# Side-chain swaps in a minibinder for a Rieske domain-containing protein

The target is a Rieske domain-containing protein.

Target sequence: MGRHSVGSTQDFEPQKVKVLRVGGERIGVVFHEGKYYAWEDRCTHDDGPLGQGPLEGCQIECPRHGARFDIRTGRVMAPPAFTPLEIYQTEVDQDQVYVEIPD

Starting binder: MSAELLREAKRKIEEFKNAKSDKERARIFYELLKDMYEKGASLEEVKEVVKEMFESIDLADEAFEWFEEKVLTSDEALAKYIEKIKSAVQ

The predicted pose of the binder on its target:
């Protein structure tokens, strides 16, 4: 696990997903209700990107086939994905947002 | 539910449980829905089978609730959903 900066707290608007390449990983990051959530930006059904899909509260929807995931836990919230999304831990330290990603 | 429909549904659930990938699971799910729809299964029959299928892999209850609330509202909604996910097997 390695801690990676993904930007300043000032770079994030609520409910606006940022998609970043960090440590060789494509990740989605969002600020929602006082917390930062981060995930591997890959729908488990087809390996395609998620971050361009609708976000409703804590549920991100795959734009291709409508699979939904809880960004807090990775749990599948709608088919046709059936495997949980990988979730990364986040923290804030001195106005910087960090994500922990396997190295 | 007819005995034939029930036997085929049970076979698909077993295949789904034992599938090696989400692509395979999506294909099995699509094939189940398409077959039941074409054979005239009621929305209640589809509901019962899909619930059992999702339970076979301990899928979150919320995924089944979403399917029931958004897809099983009418035969037309089910047909549209089947068409929407058809590309998931291609």
């Amino acid at each position: 696990m390695g801690r990676h900066s993904v930007g300043s707290t000032q770079d994030f608007e609520p409910q606006k997903v940022k998609v970043l390449r960090v440590g060789g990983e494509r990740i989605g990051v969002v600020f929602h209700e006082g917390k930062y959530y981060a995930w591997e930006d890959r729908c488990t059904h087809d390996d395609g990107p998620l971050g361009q899909g609708p976000l409703e509260g804590c549920q991100i929807e795959c734009p291709r086939h409508g699979a939904r995931f809880d960004i807090r836990t990775g749990r599948v919230m709608a088919p046709p994905a059936f495997t949980p999304l990988e979730i990364y831990q986040t923290e804030v330290d001195q106005d910087q947002v960090y994500v922990e990603i396997p190295d | 539910m007819s005995a034939e429909l029930l036997r085929e549904a049970k076979r698909k659930i077993e295949e789904f449980k034992n599938a090696k990938s989400d692509k395979e699971r999506a294909r099995i799910f699509y094939e189940l829905l398409k077959d039941m729809y074409e054979k005239g299964a009621s929305l209640e029959e589809v509901k019962e089978v899909v619930k059992e299928m999702f339970e076979s892999i301990d899928l979150a209850d919320e995924a089944f609730e979403w399917f029931e609330e958004k897809v099983l509202t009418s035969d037309e909604a089910l047909a549209k959903y089947i068409e929407k996910i058809k590309s998931a097997v291609q």

All structures and binding effects here are computed from models of the complex, and none is measured.

## The helices around target residues V76 to T83

Q: What does F16R, in binder helix 1, do to the starting design, our first baseline?

A: The predicted effect is negative. Binder F16 rests against target F82, whereas the arginine mutant cannot be placed reliably on the target. A charged side chain is probably a poor substitute in this aromatic pairing.

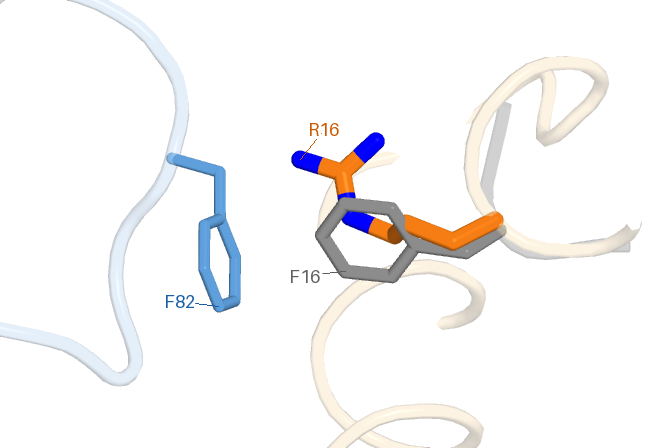
F16R beside target F82, with the old side chain gray, the new one orange and the target blue. In every panel, a dashed line is a polar contact in that particular model; only those that persist from model to model count as bonds in the text.

Q: How does D22L in helix 2 fare?

A: Predicted binding is about the same, so the baseline stays, as it does after any tie or loss. Binder D22 hydrogen-bonds to the backbone of target F82 and T83 and to the T83 side chain. Leucine cannot make these bonds, but its contact with target T44 and T83 may compensate.

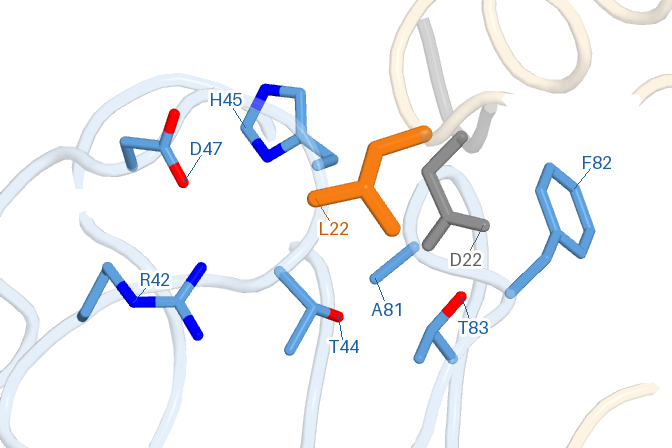
D22L with target residues including T44, F82 and T83.

Q: What comes of adding a hydroxyl to helix 4 with A63S?

A: The mutant scores level with the baseline. Alanine's contact with target M77 gives way to hydrogen bonds from serine to the backbone of target V76 and A78, and binder A88 reaches target H45. The new bonds may only repay the cost of taking the hydroxyl out of water.

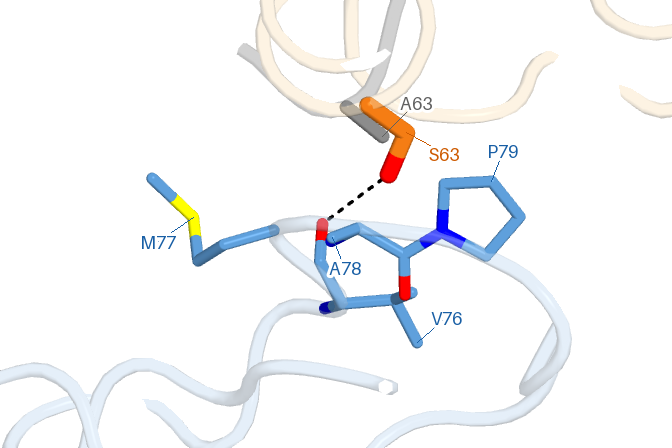
A63S alongside target V76, M77, A78 and P79.

Q: Does F29M in helix 2 change predicted binding?

A: Not appreciably. Methionine covers target P79 and F82 as phenylalanine does, suggesting that a flexible nonpolar chain can serve here. Elsewhere, binder F54 leaves target F82, binder E62 loses its salt bridge to target R75, and binder S87 loses its hydrogen bond to target H65, with no evident net cost.

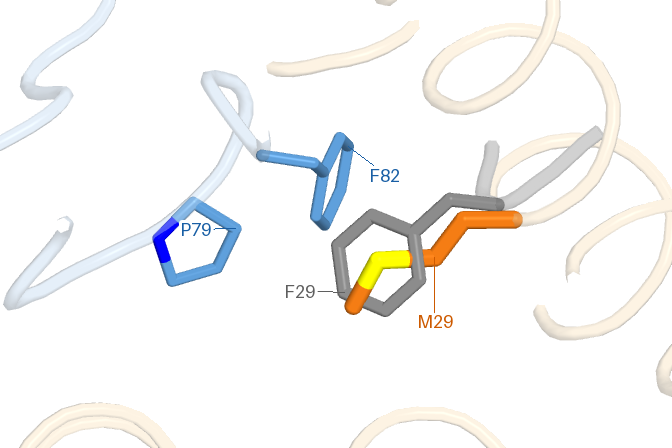
F29M next to target P79 and F82.

## Around target H65 and the proline pair

Q: What is the effect of F16K/F67N/K84E, spanning helices 1, 4 and 5?

A: This mutant is predicted to bind far more weakly. In the baseline, binder F16 meets target F82, binder F67 grazes target P79, and binder K84 lies against target H65. The mutant has no dependable modelled position. Replacing aromatic rings with polar groups could disturb both interface and fold, but no single swap can be blamed.

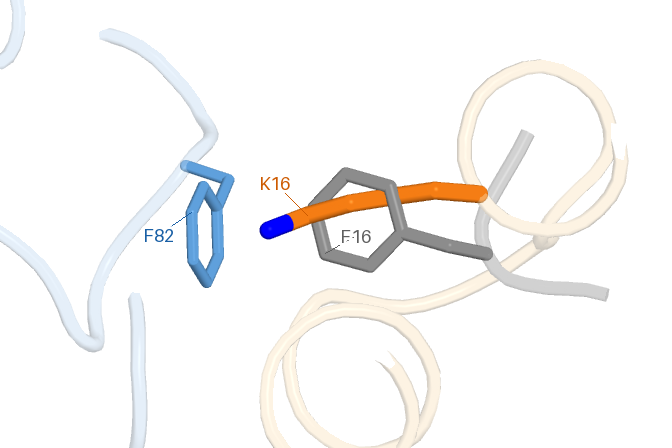
The F16K swap with target F82.

Q: K84R keeps the positive charge in helix 5. How does it compare?

A: The predicted effect is neutral. Lysine's contact with target H65 is replaced by a salt bridge from arginine to target E61, apparently an even trade.

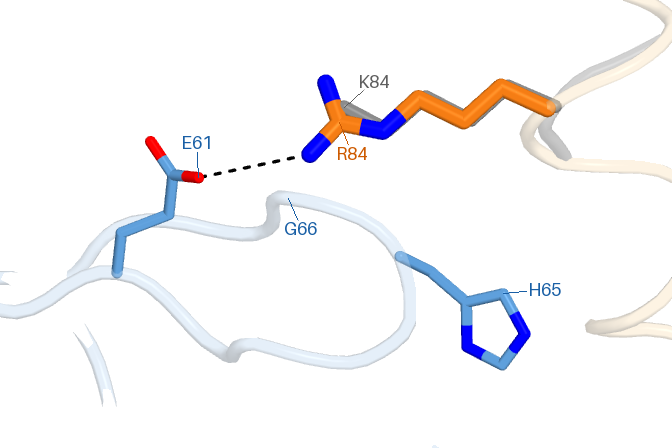
K84R near target E61, H65 and G66.

Q: What follows from W66Y, a smaller aromatic in helix 4?

A: Predicted binding holds steady. Binder W66 spans target R68, A78 and P79, while tyrosine keeps only R68 and A78. Binder F67 now settles against target P79, which may make up the difference.

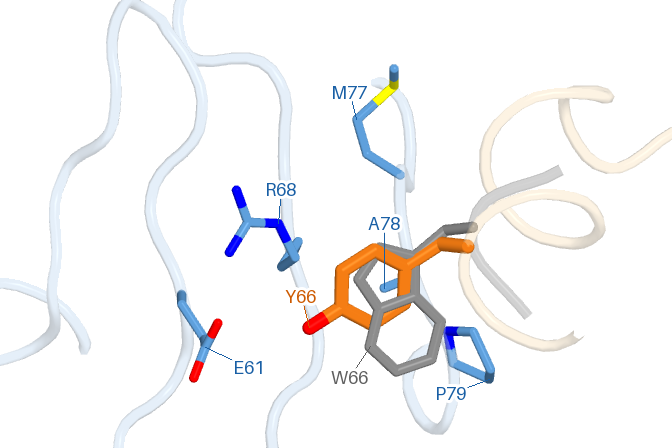
W66Y with target residues including R68, A78 and P79.

Q: What if K84A trims the helix 5 lysine to a methyl group?

A: It scores about the same as the baseline. Alanine only brushes target H65, so lysine's fuller contact with that ring seems to contribute little, and a positive charge appears optional here.

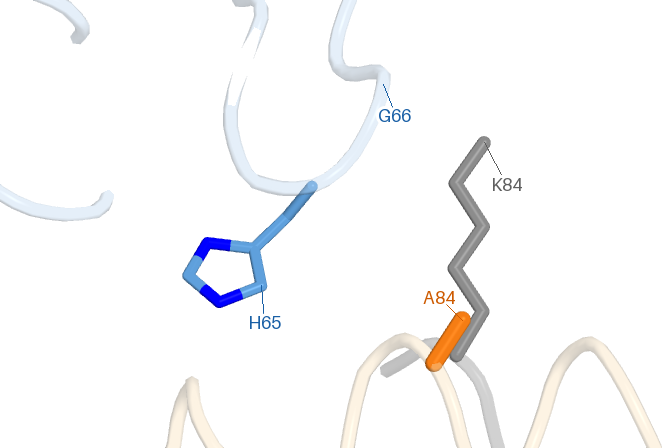
K84A beside target H65 and G66.

Q: How does Y81D, also in helix 5, compare with the baseline?

A: It scores far below it. Binder Y81 makes only glancing contact with target P79 and P80, and the mutant yields no trustworthy arrangement of the complex. Such light contact does not explain the loss. The ring may support the binder's fold, or a carboxylate may be costly near the nonpolar prolines.

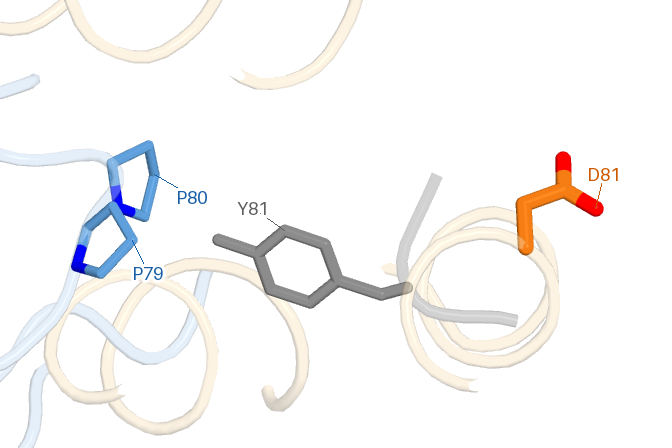
Y81D, with the mutant superimposed on the baseline's pose, near target P79 and P80.

## The binder loop and its neighbors

Q: What happens with F16Y/A60Q/F67Y, which alters helix 1, the loop before helix 4, and helix 4 itself?

A: Predicted binding is far weaker. Before the swaps, binder F16 contacts target F82, binder A60 skims target R75 and V76, and binder F67 lies at the edge of target P79. Afterward the binder's placement is too uncertain to read contacts. The added hydroxyls may be hard to bury, or glutamine may crowd the loop, but these effects cannot be separated.

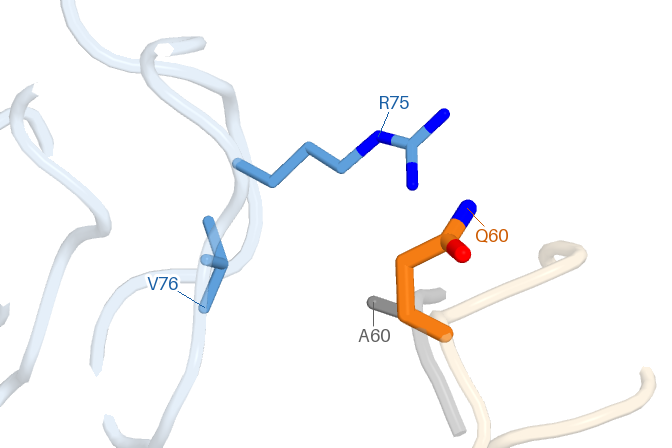
The A60Q swap with target R75 and V76.

Q: What does A60P do in the same loop?

A: The predicted effect is positive, and this mutant becomes the baseline. Where alanine only skims target R75 and V76, proline sits against R75. Its ring adds nonpolar surface and restricts the backbone, which may hold the loop in a suitable shape.

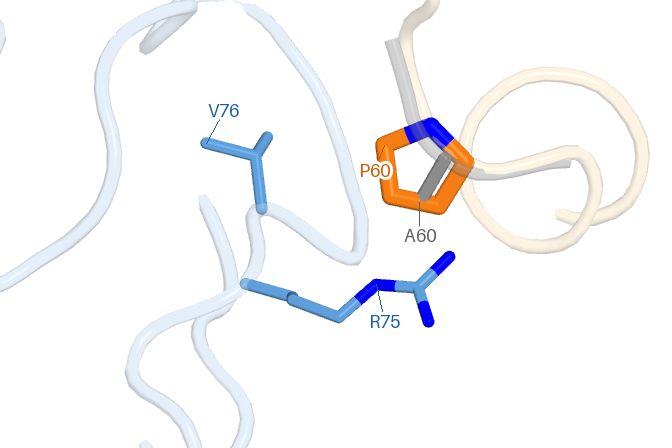
A60P beside target R75 and V76.

Q: With P60 in place, what results from removing a helix 4 charge with E62Q?

A: Predicted binding is essentially unchanged. Both side chains lie along target M77, a contact that needs no charge, and this baseline already lacks the starting salt bridge to target R75. Binder A88 loses a backbone hydrogen bond to target H45 without apparent penalty.

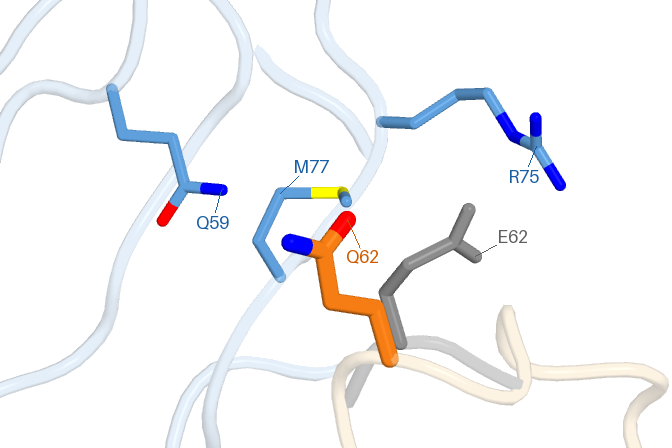
E62Q near target Q59, R75 and M77.

## Helices 2 and 5 near target H45

Q: A26Y puts a large ring into helix 2. How does it score?

A: It ties with the baseline. Binder A26 is just within reach of target H45, P80 and F82, while tyrosine presses against H45 and P80. Binder F29 and F67 also gain contact with target P80 and P79, respectively. Added contact alone evidently does not ensure stronger predicted binding.

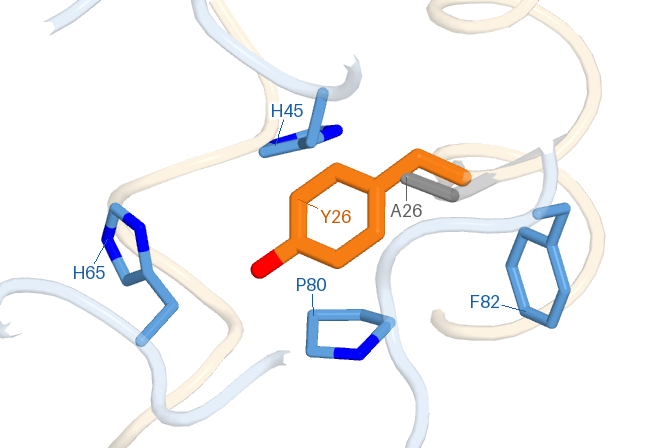
A26Y among target H45, H65, P80 and F82.

Q: What about A88T, near the end of helix 5?

A: The mutant is predicted to bind more tightly and becomes the baseline, now carrying A60P/A88T. Binder A88 touches target H45 and H65, with a backbone hydrogen bond to H45, whereas threonine retains only the packing against H45. These contacts do not account for the gain.

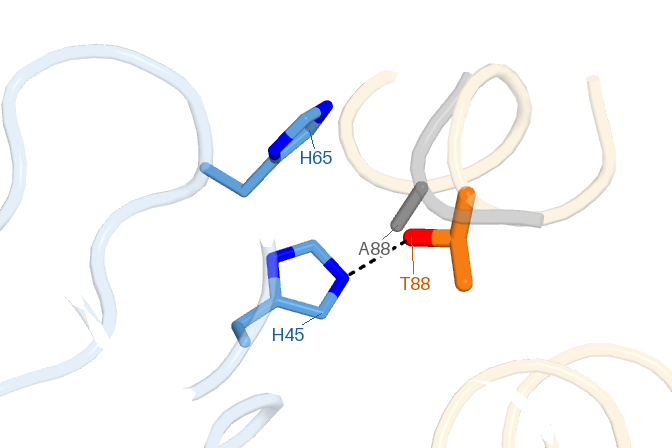
A88T next to target H45 and H65.

Q: D22E/A26V/T88A changes helix 2 and restores the helix 5 alanine. What is the outcome?

A: It scores above the baseline and replaces it. In the outgoing baseline, binder D22 touches target T44 and hydrogen-bonds to target T83. The longer E22 keeps both interactions, extends along target H45, A81 and F82, and bonds to the backbone of target F82 and T83. Binder V26 fits against target P80 and F82, which alanine scarcely reaches. Binder A88 trades threonine's contact with target H45 for packing and a backbone hydrogen bond to target H65. A closer fit around target F82 is a plausible cause, though no swap is isolated.

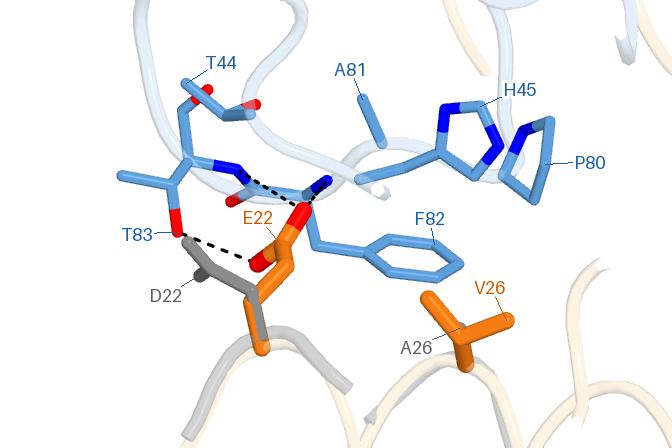
D22E and A26V with target T44, H45, P80, A81, F82 and T83.

## Helix 1 and the surroundings of target F82

Q: On the D22E/A26V/A60P baseline, what does K12L in helix 1 do?

A: Its predicted effect is negligible. Neither lysine nor leucine contacts the target consistently. Binder A63 slips from target V76, and binder A88 loses its backbone hydrogen bond to target H65, with little consequence.

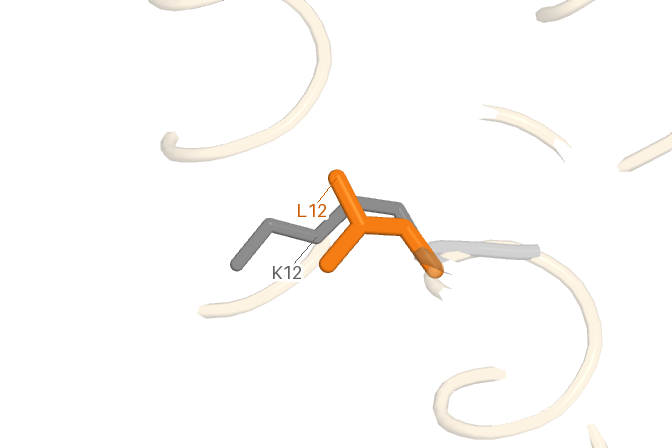
K12L, with no target residue near enough to be drawn.

Q: How does the loop swap L59M fare?

A: The mutant is predicted to bind about as tightly as the baseline. Methionine bridges target V76 and F82 just as leucine does, although binder A63 loses touch with V76. Similar size and nonpolar character probably let either serve.

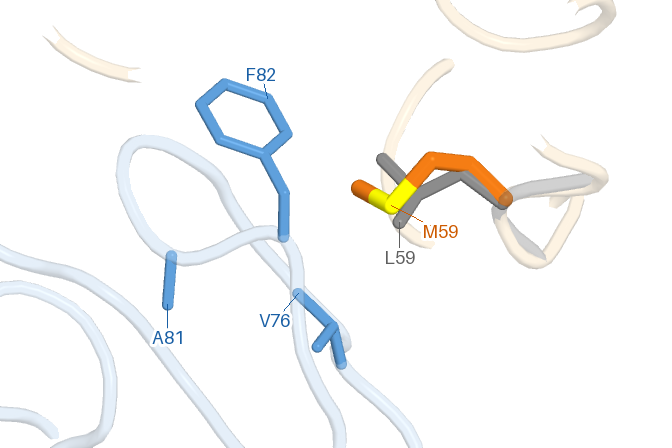
L59M near target V76, A81 and F82.

Q: What is the effect of V26F in helix 2?

A: Predicted binding is weaker, so valine stays. Phenylalanine keeps valine's contact with target P80 but exchanges target F82 for H45. Binder P60 gains target V76 and M77, and binder A88 gains target H45. However, binder E62 loses its salt bridge to target R75, binder A63 parts from target V76, and binder A88 loses its backbone bond to target H65. The ring may shift the whole binder. Together with the neutral A26Y, this suggests that an aromatic can match alanine here but fits less well than valine.

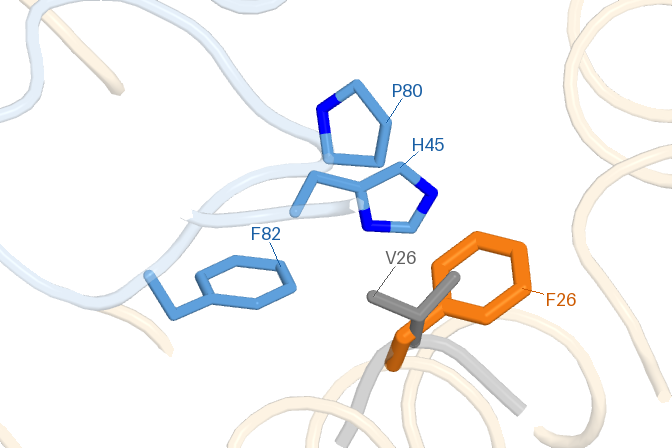
V26F beside target H45, P80 and F82.

## The whole interface

The best design carries D22E/A26V/A60P. It is predicted to bind far more tightly than the starting design, and its interface is modelled with confidence.

Final binder: MSAELLREAKRKIEEFKNAKSEKERVRIFYELLKDMYEKGASLEEVKEVVKEMFESIDLPDEAFEWFEEKVLTSDEALAKYIEKIKSAVQ

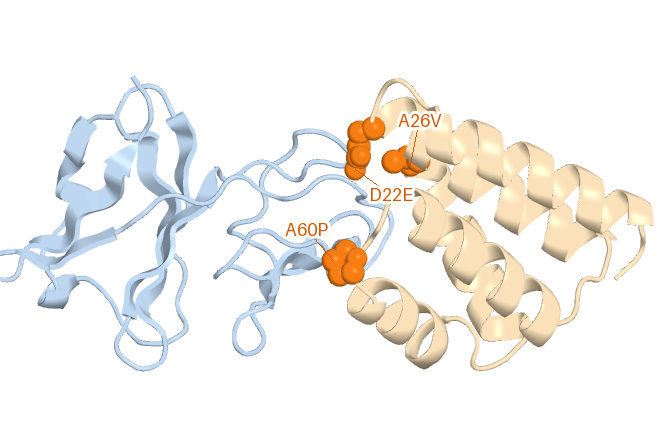
The final complex, with the target pale blue, the binder pale orange and side chains that differ from the start as orange spheres.

The predictions favor a nonpolar cradle for target F82, built from binder F16, V26, F29, F54, I57 and L59, with R25 alongside. Binder F29, F54, W66 and F67 cover target P79. Methionine is tolerated at binder position 29 or 59, as is tyrosine at 66.

In helix 2, they favor the combination of glutamate at 22, reaching the backbone of target F82 and T83, and compact valine at 26. In the loop they favor proline at 60, against target R75. Binder E62 and K84 appear less demanding, since each can lose its charge. Binder position 88 meets the target histidines with a small side chain: threonine scores above alanine in an earlier baseline but is untested alongside E22 and V26.

The predictions argue against arginine at binder position 16, aspartate at 81 and phenylalanine in place of V26, and against the combined mutants that make both F16 and F67 more polar. They favor keeping those aromatics, and Y81 too, even though it makes little contact with the target.